Engineer: The target is large ribosomal subunit protein eL22 from Sar: MGKQTVFKKGGKTQKKIALKYTINCKLPIEDNVIVLNDFENFLKQRIKVDGKAGNLGSSVTVSKDSQSVVVQSSIPFSKRYLKYLSKKYLKKQELKEYLRVVATGKNNYELRYFNIQNDEAAE

The starting binder is an antibody Fv: VH: QVQLQQSGAELVRPGTSVKVSCKASGYSFTSAVIQWIKQRPGQGLEWIGVILAGPGRTDYNANFKGKATLTADKSSSIVYMQLSSLTSDDSAVYFCARKIFSGGSILDYWGQGTTLTVSS VL: DVVMTQTPLSLPVSLGDQASISCSSSQSILDSSGNSGLHWYLQKPGQSPKLLIYKASNRASGVPDRFSGSGSGTYFTLKISRVEAEDLGVYFCSQSKVFRTTFGGGTKLEIK

The two are predicted to dock like this:
């Protein structure tokens, strides 16, 4: 789960959720293996809010910077759910054998390459 | 055993196109990463580009954009490089090579090379 | 792109001599793990290049221990302690990002 911030609003104590996750995509962008805008759009279309995909409303925001996708949420949104969707993206792009989604901090993921040529000893 | 077997030498006219093949065997083609390298006679090695054989995705040296096109045929386990609008500057030996990520992104197996001669 | 510069371009030696070849990069290639993705290849006459040294200092399988690599960041050296006839050819350093590769200009090791 992302970091929660508690705010006091209007003289009542309300627990407010302010989650921010990042997915660093520097390596595959530099290698022209993924297009950041395409990944951003995939997440916008696939994230479910109230069981429905394709409409984030004001509760979840997907944006990008030069090398990362940023997901912000005012509703419960697990870090694990973001990993799941990122793996789905990699599968759709036929990249699941080249890239993995690695946690690099409490609220951060990175797309990293792994050894895919390990078949030298295949039967 | 891993093998990269390239098609034979080509003698072609300027202004034409040529397609060089690189047949991969002895490992999983769908996870293969194949690089292409140019070597002019008596010259060094110049990276042309890379193809991820599974998805067919490519990346190119800027000097070869519009010159080289890499494709993959999964059913035959062959990667192709097409060179277009040939000139005498394209005369060279061309290698395909397998990249692996263990060892820090090394080229561990190389094809035997394909000699291209562009002659008027 | 990272530019790799090798010196010398030609290195004539006698059998049994020590040989030293240098490679520099236009920017640091040191990763966050302390490794440099600098590799050395040997191309013997009429053959395809073969991997000799990877990650600056690691010998590839079957490479004799008279070959050693060193360096980090931007400056790298390949040394041959006692040159043998089978060592002649062109030595290339290379830098690889995950998919993109650049090569040095090559050093021809020649027997006098």
């Amino acid at each position: 789960m992302g970091k929660q911030t508690v705010f006091k609003k209007g003289g009542k104590t309300q627990k407010k959720i302010a989650l921010k996750y990042t997915i660093n995509c520097k390596l595959p962008i530099e290698d022209n293996v993924i297009v950041l805008n395409d990944f951003e759009n995939f997440l916008k279309q696939r994230i479910k809010v109230d069981g429905k995909a394709g409409n984030l409303g004001s509760s979840v925001t997907v944006s990008k910077d030069s090398q990362s996708v940023v997901v912000q949420s005012s509703i419960p949104f697990s870090k694990r759910y973001l990993k799941y969707l990122s793996k789905k993206y990699l599968k759709k792009q036929e990249l699941k054998e080249y890239l993995r989604v690695v946690a690099t901090g409490k609220n951060n993921y990175e797309l990293r390459y792994f050894n895919i040529q390990n078949d030298e000893a295949a039967e | 055993q891993v093998q990269l077997q390239q098609s034979g030498a080509e003698l072609v006219r300027p202004g034409t196109s040529v397609k060089v093949s690189c047949k991969a065997s002895g490992y999983s083609f769908t996870s293969a990463v194949i690089q292409w390298i140019k070597q002019r006679p008596g010259q060094g090695l110049e990276w042309i580009g890379v193809i991820l054989a599974g998805p067919g995705r490519t990346d190119y040296n800027a000097n070869f954009k519009g010159k080289a096109t890499l494709t993959a045929d999964k059913s035959s386990s062959i990667v192709y490089m097409q060179l277009s609008s040939l000139t005498s500057d394209d005369s060279a030996v061309y290698f395909c090579a397998r990249k692996i990520f263990s060892g820090g992104s090394i080229l561990d197996y190389w094809g035997q090379g394909t000699t291209l001669t562009v002659s008027s | 792109d990272v530019v790799m510069t090798q010196t010398p371009l030609s290195l004539p030696v006698s059998l049994g001599d020590q040989a030293s070849i240098s490679c520099s990069s236009s920017q640091s290639i040191l990763d966050s793990s302390g490794n440099s993705g600098l590799h050395w290849y040997l191309q013997k006459p009429g053959q395809s290049p073969k991997l000799l040294i990877y990650k600056a200092s690691n010998r590839a399988s079957g490479v004799p221990d008279r070959f050693s690599g060193s360096g980090s960041g931007t400056y790298f050296t390949l040394k041959i302690s006692r040159v043998e006839a089978e060592d002649l050819g062109v030595y290339f350093c290379s830098q690889s990002k995950v998919f993109r590769t650049t090569f040095g200009g090559g050093t021809k090791l020649e027997i006098k």

Where do they meet?

Analyst: All structures and outcomes here are computed predictions, with no assay behind them. Binder residues carry HC or LC for the heavy or light chain, unprefixed residues are the target's, and numbering is sequential along each chain.

The site is mostly loops. HC Val33, HC Leu52 and HC Pro55 surround target Tyr98. LC Phe99 lies against Asp31, Val33 and Tyr113, while HC Phe101 covers Phe114 through Ile116. Each round modifies the template, meaning the best design so far.

Engineer: What does HC R98S/LC F99S do?

Analyst: It ranks worse than the start. LC Phe99 loses a ring that touches three target residues, whereas HC Arg98 only grazes Gln117. The ring seems the likelier loss, but the variant cannot be placed reliably.

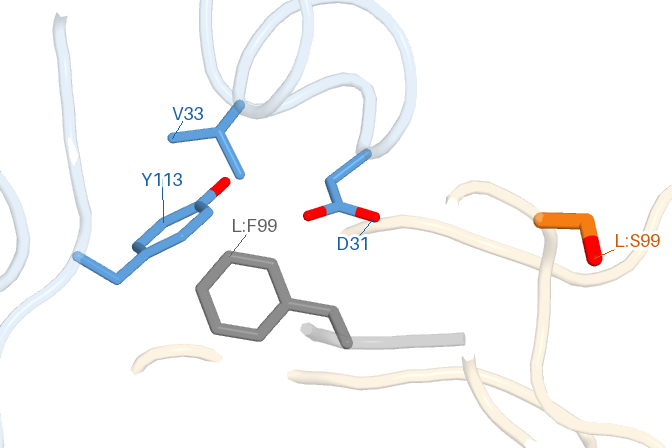
LC F99S overlaid on the template pose by target Asp31, Val33 and Tyr113, with the old side chain gray, the new orange and target residues blue. Throughout, dashed lines are the polar contacts of just the one model drawn; the text follows the consensus of the predictions, so the two can differ.

Engineer: And HC S28K/T30V/D59Y with LC F99W?

Analyst: That is predicted to be deleterious. In the template, HC Asp59 hydrogen-bonds to Asn32, the HC Thr30 backbone bonds to Tyr98, and HC Ser28 has no stable contact. Two larger aromatics might crowd the patch around Asp31, though no dependable pose confirms it.

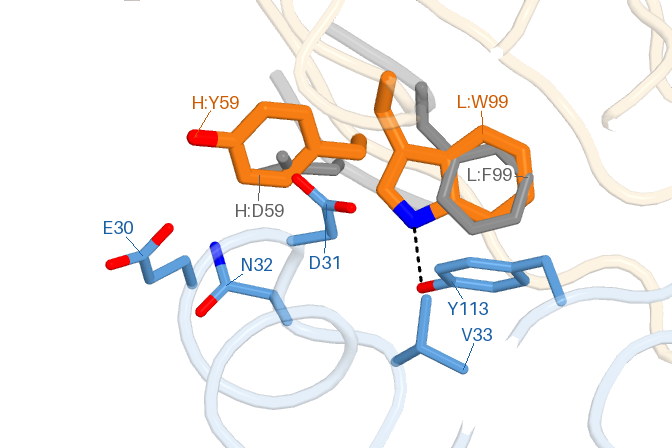
HC D59Y and LC F99W with target Asp31, Asn32, Val33 and Tyr113.

Engineer: How about HC G26L/D108E?

Analyst: It is expected to reduce affinity. Neither original residue holds a target contact, and the variant's placement is uncertain, so contacts do not explain this result.

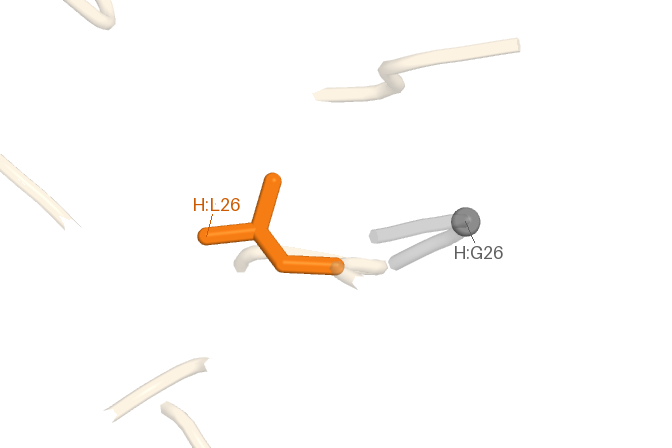
HC G26L overlaid on the template pose, with no target residue near enough to draw.

Engineer: What comes of HC S31R/T58I/S102L with LC R100K?

Analyst: This ranks worse. HC Ser31 bonds to Gln117 through its backbone and HC Ser102 rests against Asn115, while the other two positions make little or no contact. Bulky replacements for the serines may fit poorly, but there is no trustworthy pose to check.

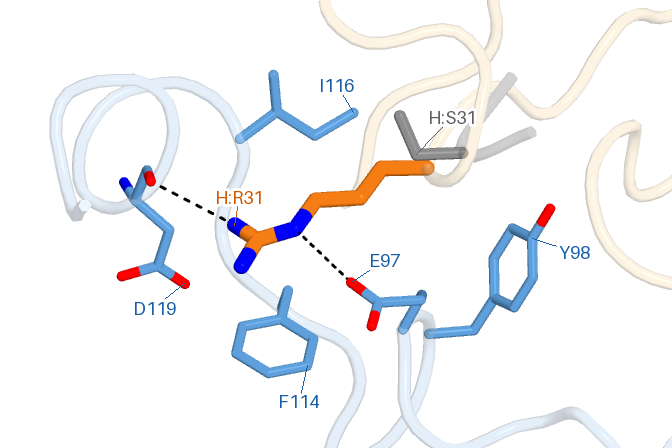
HC S31R among target Glu97, Tyr98, Phe114, Ile116 and Asp119.

Engineer: And HC D108F/LC F99E?

Analyst: The pair is predicted to be damaging, so the start remains the template. HC Asp108 has no lasting contact to lose. The new pose is unresolved, but glutamate at LC 99 would replace a packed ring with a negative charge near Asp31, plausibly repelling it.

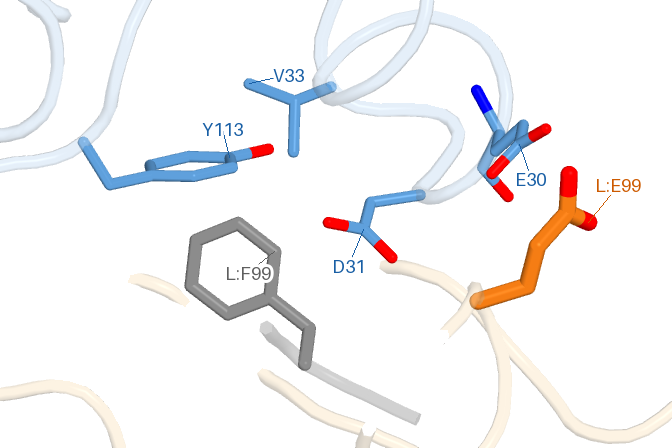
LC F99E overlaid on the template pose beside target Glu30, Asp31, Val33 and Tyr113.

Engineer: What about HC A32L/G54M with LC S33R?

Analyst: That is predicted to be beneficial and becomes the template. HC Ala32 only brushes Tyr98, whereas HC Leu32 makes a backbone hydrogen bond to it. HC Met54 keeps glycine's backbone bond and adds a flexible, nonpolar side chain against the same tyrosine. LC 33 has no steady partner before or after.

The pose shifts, bringing HC Tyr27 onto Ile116 and taking HC Arg57 off Leu95. Fuller enclosure of Tyr98 is a reasonable explanation, although no single change is isolated.

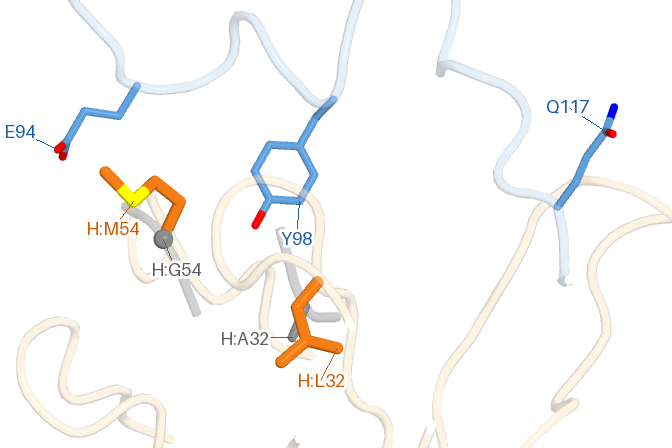
HC G54M/A32L with target Glu94, Tyr98 and Gln117.

Engineer: How does HC Y27F/D108M fare on that template?

Analyst: It ranks far worse. HC 27 leaves Ile116 and merely skims Asn118 and Asp119, while HC 108 loses its faint touch on Asn118. HC Ile100 also comes off Ile116. New packing by HC Ser31 on Ile116 and HC Asp59 on Asn32 apparently fails to compensate.

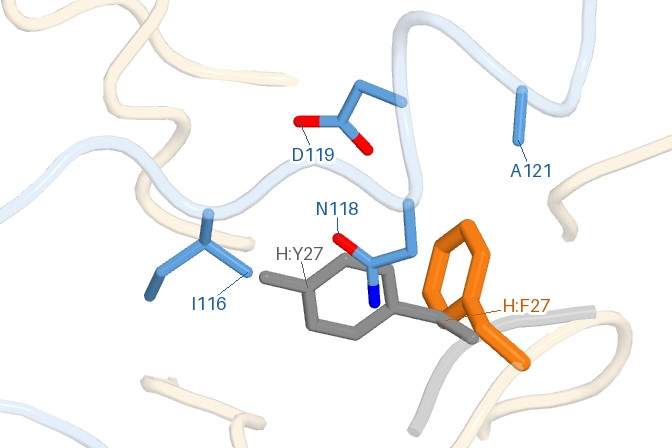
HC Y27F near target Ile116, Asn118 and Asp119.

Engineer: And HC L52A/A53V/T58S/R98M?

Analyst: It is expected to reduce affinity sharply, and no clear pose emerges. HC Leu52 bridges target Val33 and Tyr98, which alanine is probably too short to do. Valine could also disturb the HC Ala53 backbone bond to Tyr98. The other two positions touch the target only lightly.

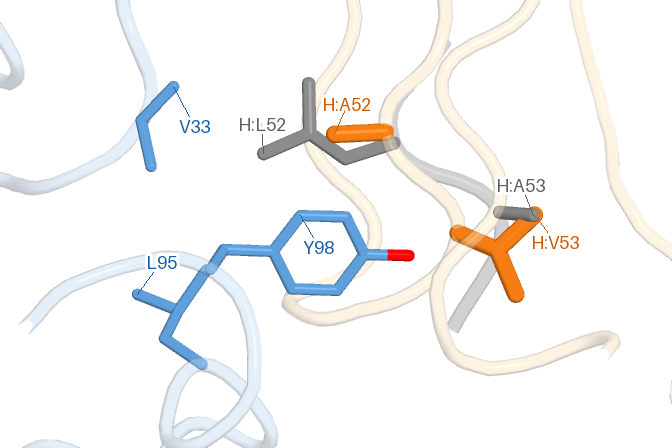
HC L52A/A53V overlaid on the template pose by target Val33, Leu95 and Tyr98.

Engineer: What happens with HC K99L/I100V/S102Y?

Analyst: This round is predicted to be strongly deleterious. All three CDR-H3 residues meet Ile116: HC Lys99 grazes it, HC Ile100 packs against it, and HC Ser102 hydrogen-bonds to its backbone. Changing them together may spoil that fit, though the new arrangement is uncertain.

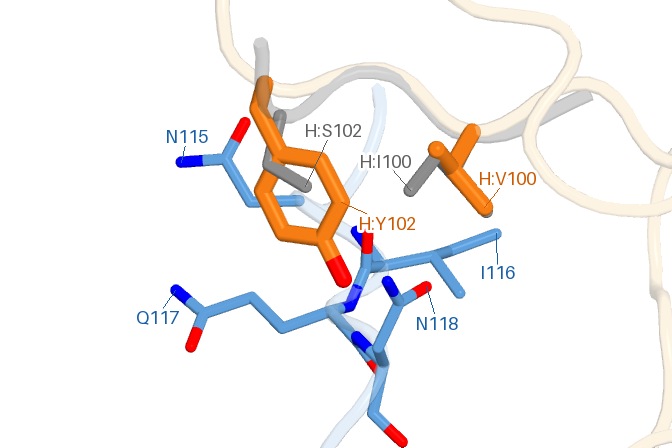
HC S102Y/I100V overlaid on the template pose along target Asn115 to Asn118.

Engineer: And HC R57K/D59T/G103E/Y109H?

Analyst: It is expected to enhance affinity, and all four changes carry forward. HC Lys57 keeps arginine's bond to the target Val33 backbone, gives up the one to Gln93, and lies against Val33 and Leu95. HC 59 switches its hydrogen bond from Asn32 to the Asp31 backbone, and a neutral threonine may suit that acidic neighbourhood better than aspartate. HC 103 and HC 109 remain without stable contacts.

Elsewhere, HC Tyr27 gains a bond to the Ile116 backbone, and the backbones of HC Ser31 and HC Lys99 bond to Asn115. HC Ile100 loses its packing on Ile116, as does LC Val98 on Asp31. The credit belongs to the set.

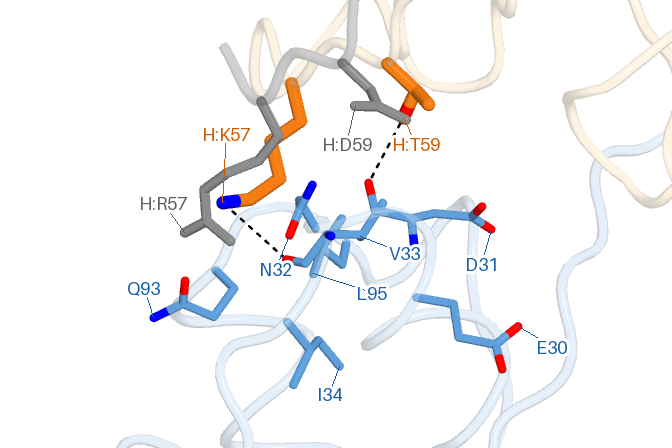
HC R57K/D59T with target Asp31, Asn32, Val33, Gln93 and Leu95.

Engineer: What does HC L52G/D108E give?

Analyst: The prediction is that it is severely damaging. Glycine removes the side chain spanning target Val33 and Tyr98, and glutamate may upset the hydrogen bond HC Asp108 now makes to Gln117. No reliable pose results, as in the round with alanine at HC 52, which suggests leucine's bulk matters.

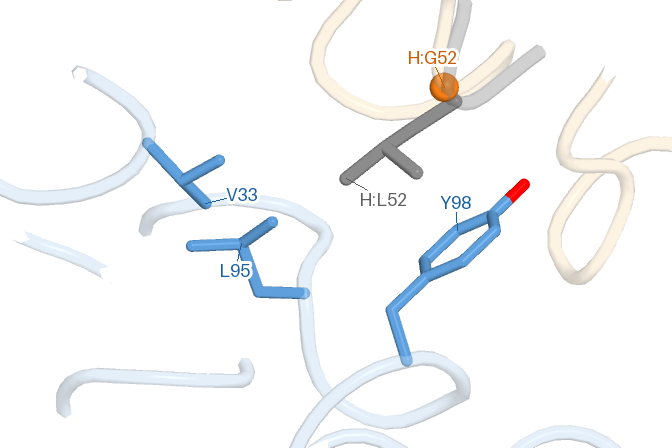
HC L52G overlaid on the template pose by target Val33, Leu95 and Tyr98.

Engineer: And HC T58S/S102T?

Analyst: That is predicted to be neutral, and the template stays. HC 58 brushes Asp31 either way. HC 102 trades a faint touch on Asn115 for packing against Phe114, perhaps offset by lost hydrogen bonds from HC Tyr27 to Ile116 and HC Asp108 to Gln117.

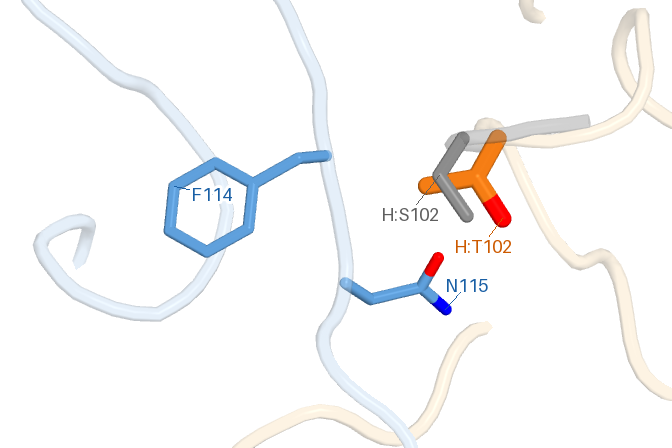
HC S102T beside target Phe114 and Asn115.

Engineer: How about HC G26S/S28I?

Analyst: It ranks better and becomes the template. HC 26 gives up marginal contacts with Asn118 and Asp119. HC 28, previously unengaged, now packs against Gln117 and bonds to it through the backbone. HC Ser31 gains a hydrogen bond to Gln117 and HC Arg98 packs there too, although HC Tyr27 and HC Asp108 lose their bonds. The pair plausibly helps by surrounding that glutamine with both nonpolar surface and polar partners.

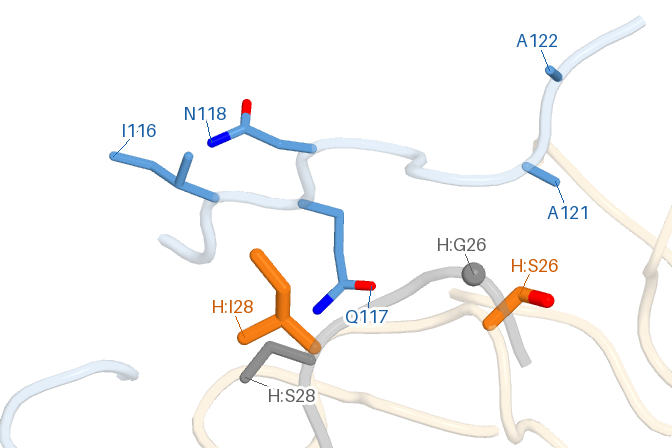
HC S28I/G26S near target Ile116, Gln117 and Asn118.

Engineer: What about HC S102Y/LC F99A?

Analyst: Affinity is expected to fall greatly. HC Tyr102 gains packing on Asn115, but LC Ala99 reaches only Asp31, losing Val33 and Tyr113. The pose shifts, and CDR-H1 loses hydrogen bonds to Asn115 and Gln117. The phenylalanine may help seat the whole binder, though the tyrosine could share the blame.

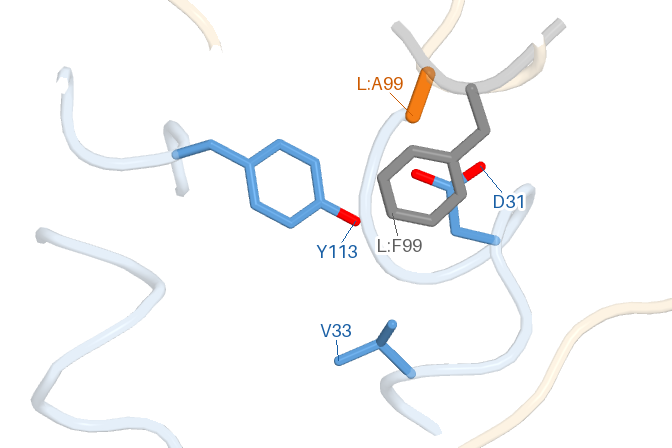
LC F99A with target Asp31, Val33 and Tyr113.

Engineer: And HC I28S/T59D?

Analyst: Restoring these two starting residues ranks far worse. HC Ser28 lets go of Gln117, HC Asp59 returns from the Asp31 backbone to Asn32, and HC Ser31 and HC Phe101 lose backbone bonds to Asn115. This supports the value of the isoleucine, the threonine or both, without separating them.

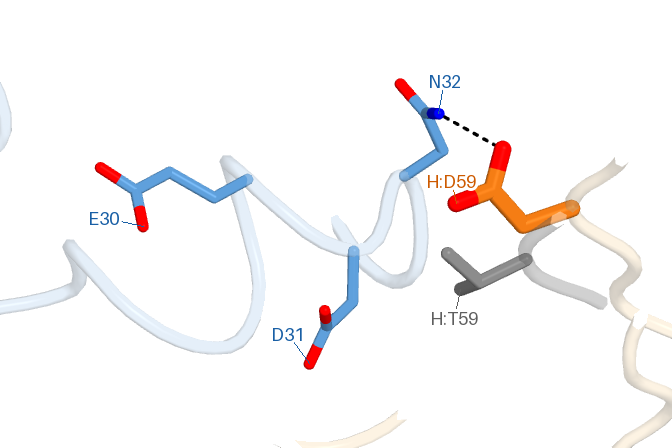
HC T59D beside target Glu30, Asp31 and Asn32.

Engineer: How does HC F29V/V33I/R98V with LC V98I do?

Analyst: It is predicted to be deleterious. The binder adopts a different pose, with HC 33 moving from Tyr98 to Asp31 and Tyr113, and LC 98 leaving Tyr113 to graze Ile29. HC 29 loses its slight touch on Tyr98. HC Val98 replaces neither arginine's hydrogen bond to Gln117 nor its salt bridge to Asp119, which probably contributes.

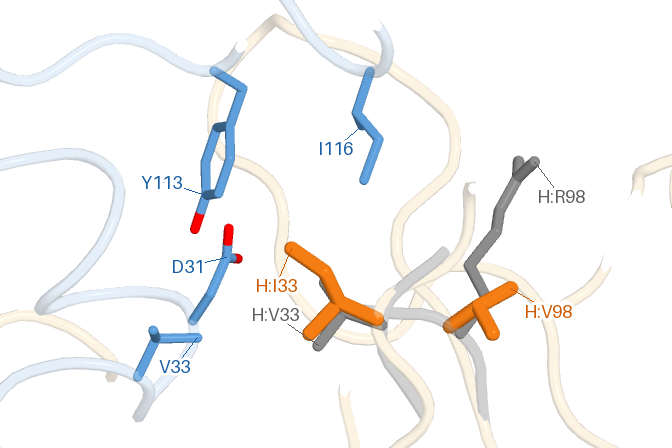
HC V33I/R98V with the template laid onto the new pose, near target Asp31, Val33, Tyr113 and Ile116.

Engineer: And HC L32I/F101M with LC R33K/F99S?

Analyst: That is predicted to be highly damaging. HC Met101 keeps Phe114 and gains a backbone bond to Glu97, but loses Tyr113 and Asn115. LC Ser99 abandons the patch around Val33 and only skims Gln117. The pose shifts, and CDR-H1 bonds to Asn115 and Gln117 disappear.

HC Ile32 retains the backbone bond to Tyr98, and LC 33 swaps a like-charge approach to Arg112 for a salt bridge with Glu123. Losing both rings seems to outweigh that.

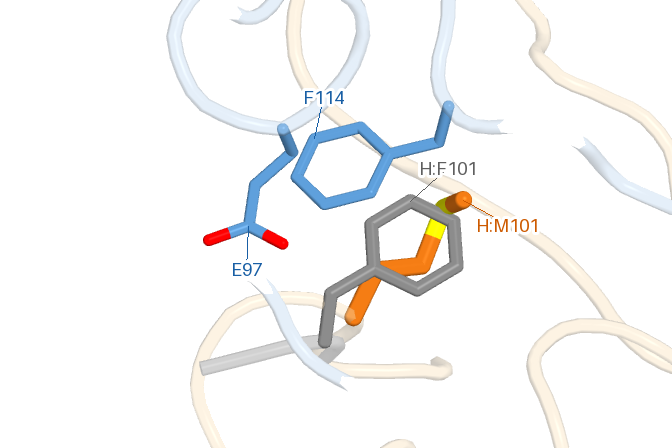
HC F101M with the template laid onto the new pose, beside target Glu97 and Phe114.

Engineer: Which design is best overall?

Analyst: The template carrying HC G26S/S28I/A32L/G54M/R57K/D59T/G103E/Y109H and LC S33R. It ranks far better than the start, with moderate confidence in its predicted interface. Its sequence is: VH: QVQLQQSGAELVRPGTSVKVSCKASSYIFTSLVIQWIKQRPGQGLEWIGVILAMPGKTTYNANFKGKATLTADKSSSIVYMQLSSLTSDDSAVYFCARKIFSEGSILDHWGQGTTLTVSS VL: DVVMTQTPLSLPVSLGDQASISCSSSQSILDSRGNSGLHWYLQKPGQSPKLLIYKASNRASGVPDRFSGSGSGTYFTLKISRVEAEDLGVYFCSQSKVFRTTFGGGTKLEIK

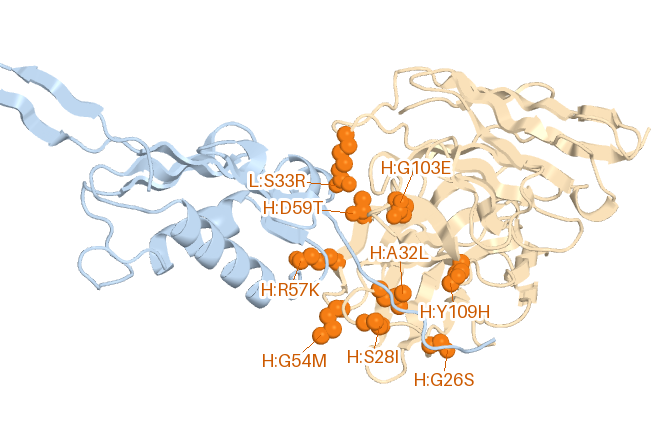
The final complex, with the target pale blue, the binder pale orange and side chains that differ from the start as orange spheres.

Engineer: So what does this target want from a binder?

Analyst: Changes always come in groups here, so individual preferences are inferences. The predictions favor a nonpolar enclosure for target Tyr98, built from HC Val33, HC Leu52, HC Met54 and HC Pro55, with backbone hydrogen bonds from CDR-H1 and CDR-H2. They also favor phenylalanine at LC 99, against Asp31, Val33 and Tyr113, and at HC 101, across Tyr113 to Asn115.

Around Gln117, they favor nonpolar HC Ile28, small polar HC Ser31, and HC Arg98, whose charge pairs with Asp119. Near Asp31 and Val33, the preferred combination is neutral HC Thr59 with HC Lys57.

They argue against shrinking HC Leu52, replacing either phenylalanine or HC Arg98, and putting leucine or tyrosine at HC 102, where threonine appears tolerated. A new contact at the cost of these anchors is not expected to improve affinity.